Student: The target is an AlpA family phage regulatory protein from Pseudomonas: MSQAEVTESQRTVDELLPTRLVEKATGLERQTLVRLPGFPRFVVLSMRADGRPAKIAWLKSEVDAWILARAAQRKPTQAPTEPA

The starting design is a 63-residue minibinder: SEEAEDRLMDQVHEALERRLGKKIDYQDFFKLGVAFIEKKLKEEPKPDPERVAREFEAYLRSQ

How does it sit on the target?

Tutor: The complexes are modelled, so every structure and binding outcome here is a prediction rather than a measurement. On the binder's first helix, Glu2, Glu5 and Asp6 form salt bridges with target Arg30, while Asp10 and His13 engage target Arg48. On its second helix, Phe30 rests against target Arg30, Val34, Phe42 and Ile56. Binder Tyr26 meets target Ala54, and binder Val34, Ala35 and Glu38 gather around target Gln31.

Student: Does changing the binder's aspartate 6 to phenylalanine lose affinity for the target?

Tutor: Yes, predicted affinity is lost. Asp6 pairs with target Arg30, and with phenylalanine there the binder has no reliably modelled position. Losing the charge pair is a plausible cause. The starting design stays.

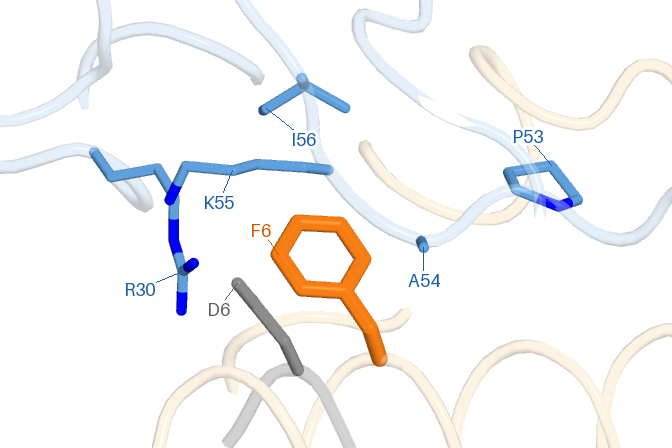
Binder aspartate 6 (gray) to phenylalanine (orange), with target Arg30, Pro53, Ala54, Lys55 and Ile56 in blue. Dashes in these pictures mark polar contacts in a single prediction; a bond that most other predictions lack is treated as absent in the text.

Student: Is the design with glutamate 14 to alanine a stronger or weaker binder than the start?

Tutor: Neither, it is predicted to be about on par. Glu14, on the first helix, only grazes target Arg48, and alanine makes no lasting contact, so there seems little to lose. The substitution is not kept.

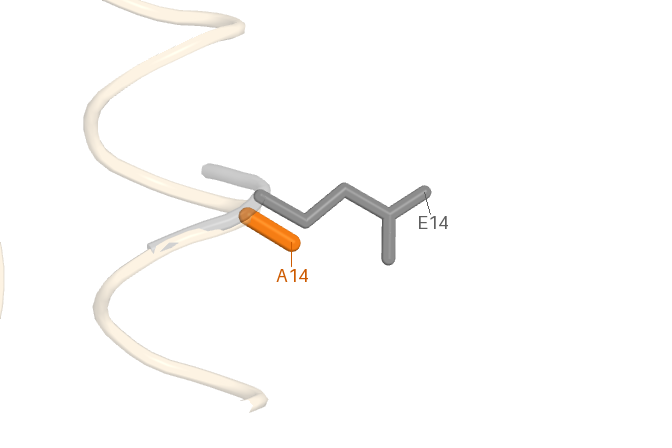
Binder glutamate 14 to alanine, with no target residue near enough to draw.

Student: Should glutamate 2 to arginine, phenylalanine 30 to leucine and valine 34 to phenylalanine go into affinity maturation together?

Tutor: Yes, they seem to boost predicted binding, and all three are carried forward. Binder position 2 trades its salt bridge with target Arg30 for one with target Glu23, though it now lies against Arg30's like charge. Leu30 keeps only target Phe42 among the old ring's partners, while Phe34 extends beyond target Gln31 to target Arg30 and Val34. Binder Tyr26 also gains target Phe42 and Ile56. The new ring may cover surface the old one vacates, but no substitution can be credited alone.

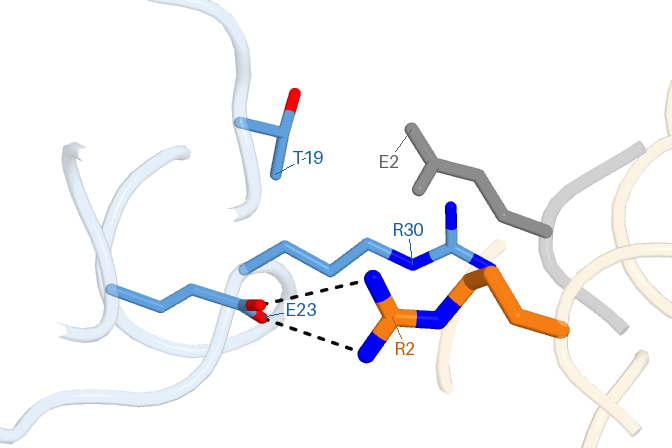
Binder glutamate 2 to arginine, with target Thr19, Glu23 and Arg30.

Student: Is lysine 31 to arginine a downgrade from the best design so far?

Tutor: Yes, a large predicted downgrade. Lys31, on the second helix, lies against target Arg35 and shares a backbone hydrogen bond with it. The arginine design yields no trustworthy placement, so its contacts cannot explain the drop.

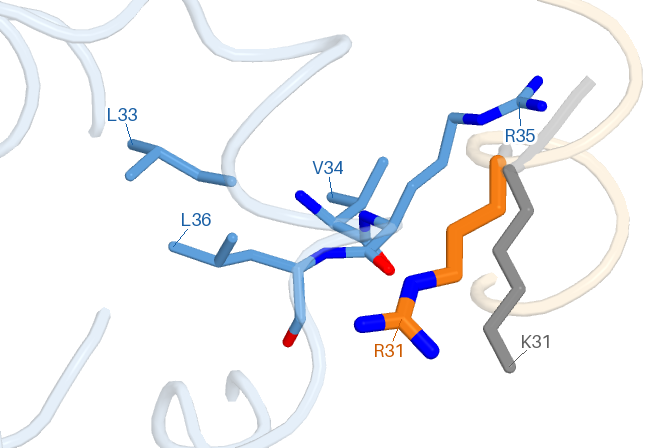
Binder lysine 31 to arginine, laid onto the earlier design's pose, with target Leu33, Val34, Arg35 and Leu36.

Student: Does glutamate 14 to alanine lose affinity when made in the best design so far?

Tutor: No, it gains predicted affinity, and this time it is kept. Both side chains touch target Arg52, and binder His13 now settles against that arginine too. The smaller residue may make room for this. Position 14 has a different neighbour than in the starting design, which could explain the different outcome.

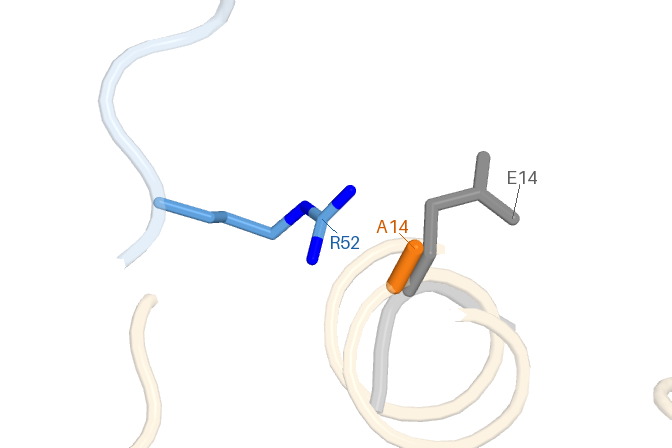
Binder glutamate 14 to alanine, with target Arg52.

Student: Does phenylalanine 34 to glutamate make a stronger or weaker binder?

Tutor: Much weaker, by prediction. The ring lies across target Arg30, Gln31 and Val34, whereas the glutamate design cannot be placed with confidence. This patch probably rewards a broad nonpolar surface more than another negative charge.

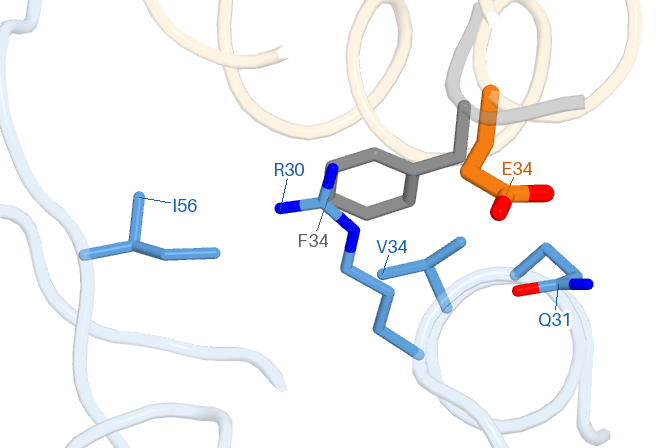
Binder phenylalanine 34 to glutamate, laid onto the earlier design's pose, with target Arg30, Gln31, Val34 and Ile56.

Student: Should leucine 32 to histidine be carried forward?

Tutor: Yes, it is expected to boost binding, and it joins the best design so far. Either residue at this second-helix position only brushes target Arg35, and binder Lys31 loses its packing against target Val34. These contacts do not explain the gain.

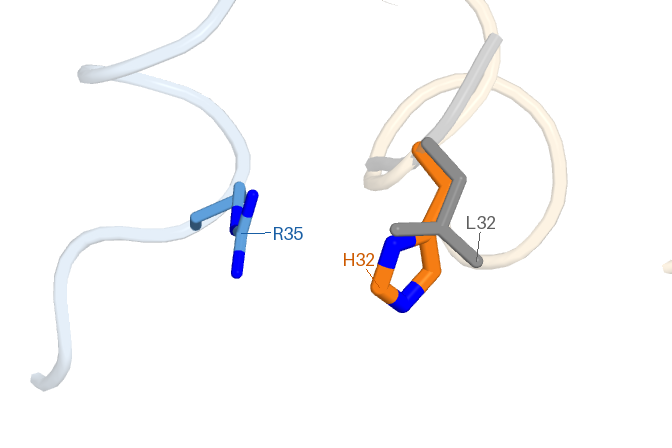
Binder leucine 32 to histidine, with target Arg35.

Student: Should glutamate 5 to aspartate count as a downgrade?

Tutor: Yes, a predicted downgrade. Glu5 forms a salt bridge with target Arg30, which aspartate hardly reaches. The charge is the same, but a side chain one carbon shorter appears unable to deliver it.

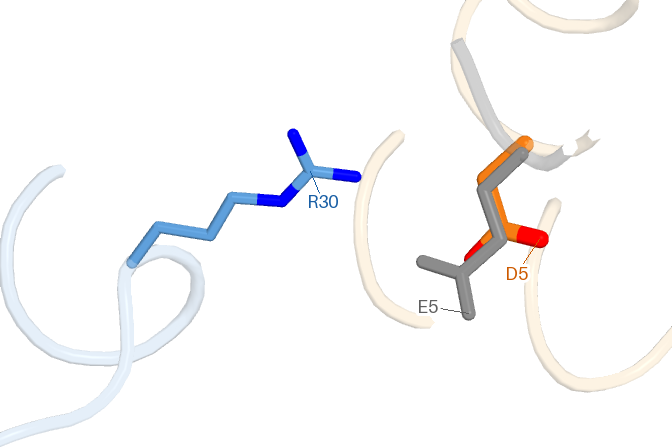
Binder glutamate 5 to aspartate, with target Arg30.

Student: Does lysine 31 to arginine lose affinity now that the binder carries Ala14 and His32?

Tutor: No, computed affinity is preserved, though lysine stays. Here Lys31 only skims target Gln31, Val34 and Arg35, while arginine makes a backbone hydrogen bond with that Arg35, to no evident benefit. The earlier drop therefore seems specific to that design.

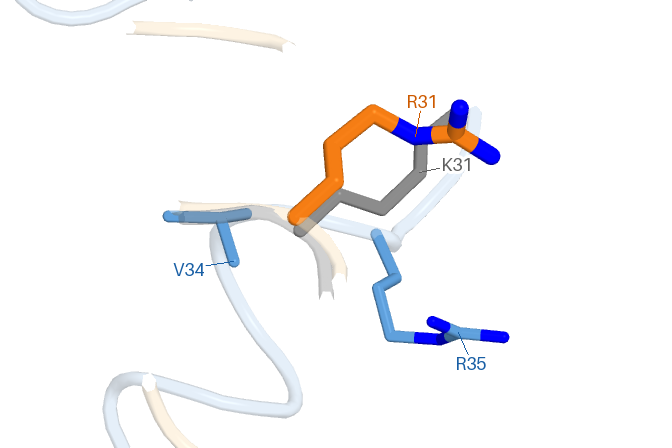
Binder lysine 31 to arginine, with target Val34 and Arg35.

Student: Is the binder stronger or weaker with methionine 9 to leucine?

Tutor: Stronger in the prediction, so leucine is kept. Both residues sit on the first helix in marginal contact with target Arg30, so the interface offers no clear reason. The less flexible leucine might steady the helix, but that is conjecture.

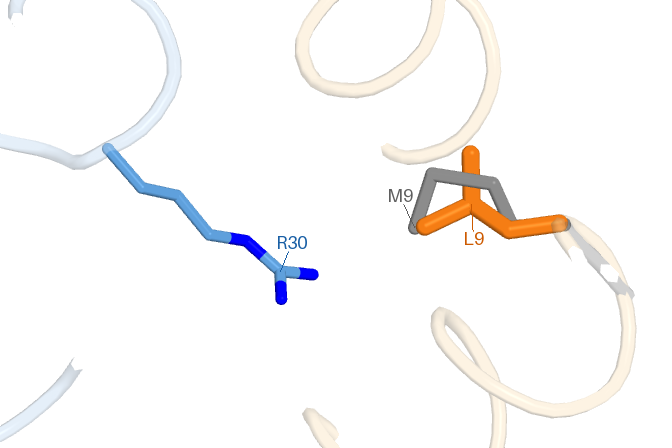
Binder methionine 9 to leucine, with target Arg30.

Student: Does tyrosine 59 to lysine belong in affinity maturation?

Tutor: No, it seems to undermine predicted binding severely. Position 59 is on the binder's third helix, and neither residue keeps contact with the target. Binder Gln27 gains a hydrogen bond to target Arg41, which hardly explains a loss. Perhaps the tyrosine supports the binder's own fold.

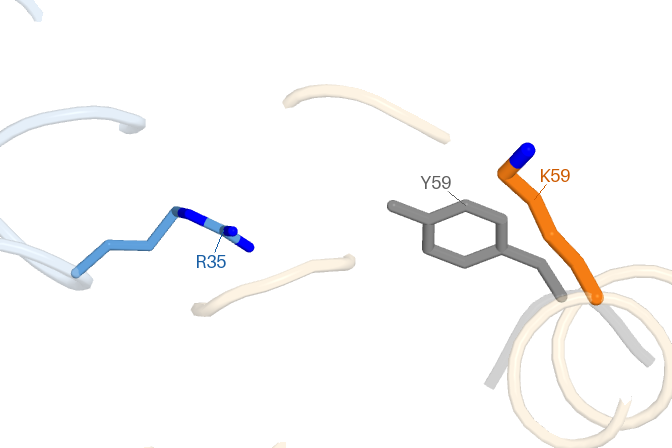
Binder tyrosine 59 to lysine, with target Arg35.

Student: Is returning arginine 2 to glutamate a downgrade?

Tutor: Yes, a large one in the prediction. Arg2 forms a salt bridge with target Glu23 and lies along target Arg20 and Arg30 despite their like charge. Glutamate makes only glancing contact with target Thr19, Arg20 and Arg30. Binder Gln27 also shifts its hydrogen bond from the backbone of target Phe42 to target Arg41. This isolates one of the three earlier substitutions and suggests that arginine's reach and charge pairing matter here.

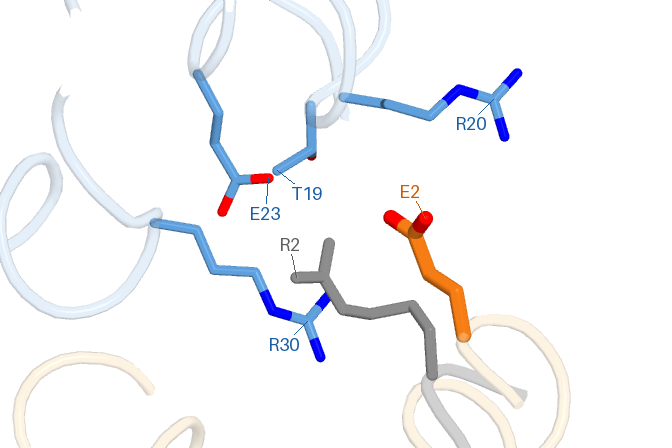
Binder arginine 2 to glutamate, with target Thr19, Arg20, Glu23 and Arg30.

Student: Does tyrosine 26 to phenylalanine cost affinity?

Tutor: Yes, a great deal of predicted affinity is lost. Both rings rest on target Phe42, Pro53 and Ile56, but binder His13 loses its hydrogen bond and packing with target Arg52. Binder Gln27 again swaps the backbone of target Phe42 for target Arg41. The hydroxyl may help keep the surrounding interface aligned.

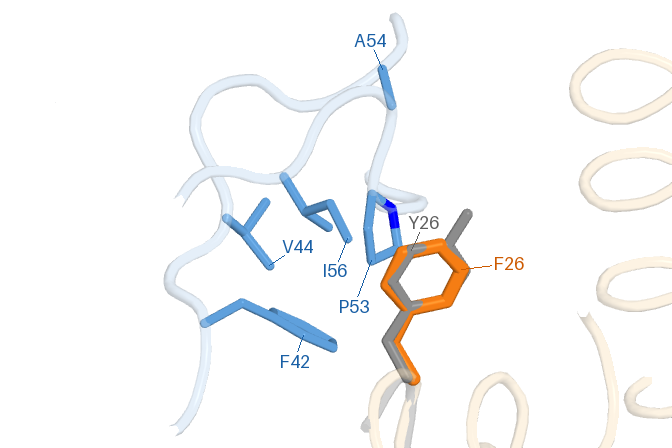
Binder tyrosine 26 to phenylalanine, with target Phe42, Val44, Pro53, Ala54 and Ile56.

Student: Is the design with lysine 31 to alanine stronger or weaker than the best design so far?

Tutor: Neither, its modelled binding is about level, and lysine stays. Lys31 leans on target Arg35, whereas alanine scarcely reaches target Val34 and Arg35. The long side chain's contact apparently adds little.

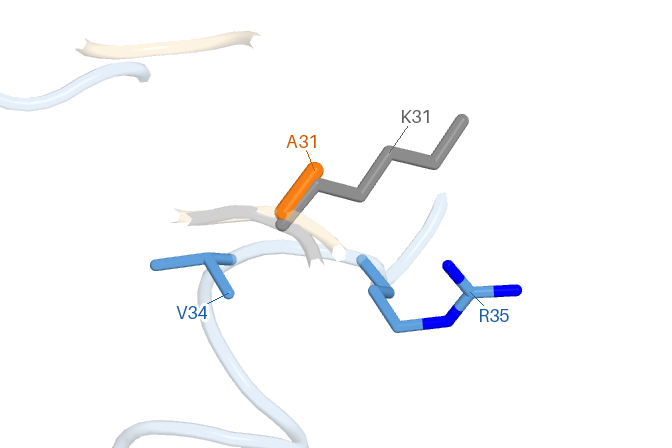
Binder lysine 31 to alanine, with target Val34 and Arg35.

Student: Should glutamate 17 to lysine go forward?

Tutor: No, it is expected to undermine binding. Glu17, on the first helix, just brushes target Arg52. Lysine lies more fully against it, and binder His13 loses its hydrogen bond to that arginine. The added positive charge may unsettle the arrangement.

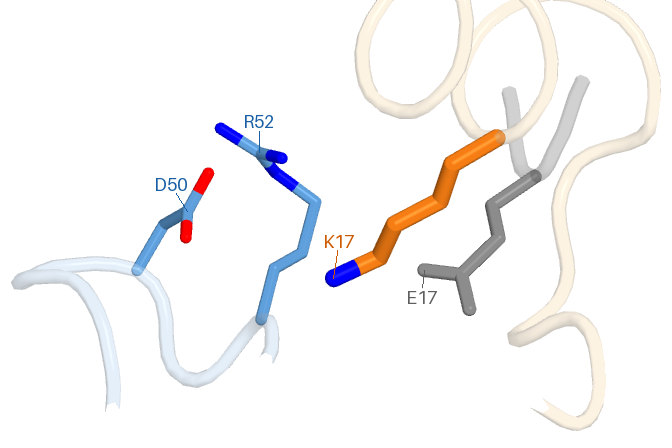
Binder glutamate 17 to lysine, with target Asp50 and Arg52.

Student: Would aspartate 6 to glutamine be a downgrade?

Tutor: Yes, a large predicted downgrade. Asp6 forms a salt bridge with target Arg30, and no dependable binding arrangement emerges with glutamine. Since both a polar and an aromatic replacement fare worse, the negative charge is probably what counts.

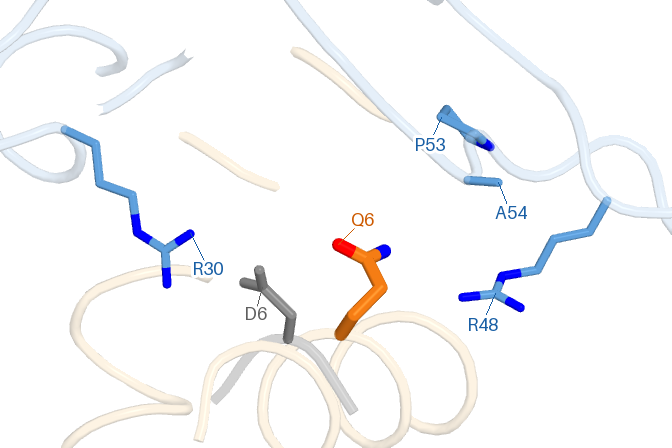
Binder aspartate 6 to glutamine, with target Arg30, Arg48, Pro53 and Ala54.

Student: Which design is best overall?

Tutor: The predictions favor this one: SREAEDRLLDQVHAALERRLGKKIDYQDFLKHGFAFIEKKLKEEPKPDPERVAREFEAYLRSQ

It carries glutamate 2 to arginine, methionine 9 to leucine, glutamate 14 to alanine, phenylalanine 30 to leucine, leucine 32 to histidine and valine 34 to phenylalanine. Its predicted binding is far better than the start's, and its interface is modelled with confidence.

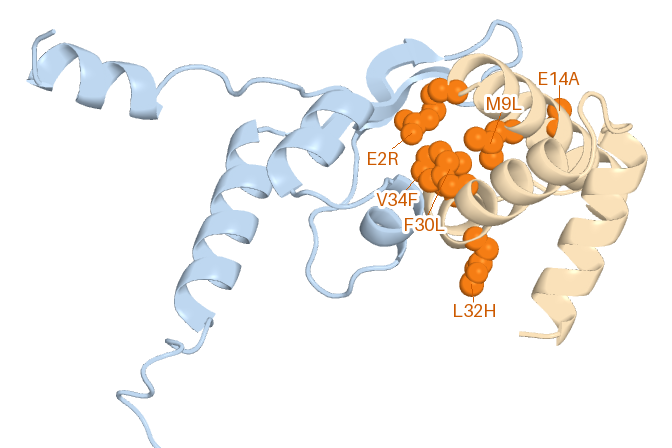
The final complex, with the target pale blue, the binder pale orange and side chains that differ from the start as orange spheres.

Student: So what does this target want from a binder?

Tutor: The predictions favor a first helix that meets the target's arginines with acids: Glu5 and Asp6 for target Arg30, and Asp10 for target Arg48 and Arg52. That Arg52 also suits binder His13 with a small alanine beside it. Position 2 instead favors arginine, which reaches target Glu23.

On the second helix, they favor Tyr26, hydroxyl included, against target Phe42, Pro53 and Ile56, and a large nonpolar ring at position 34 across target Arg30, Gln31 and Val34. Binder Leu30 touches target Phe42, and binder Gln27 hydrogen-bonds to its backbone. Binder Leu9 and His32 help for unclear reasons, and tolerance at position 31 depends on the rest of the design.

They disfavor neutralizing the binder's Asp6, shortening its Glu5, and placing glutamate at 2 or 34. They also disfavor lysine at 17, beside target Arg52, or in place of binder Tyr59, even though that tyrosine has no steady contact with the target.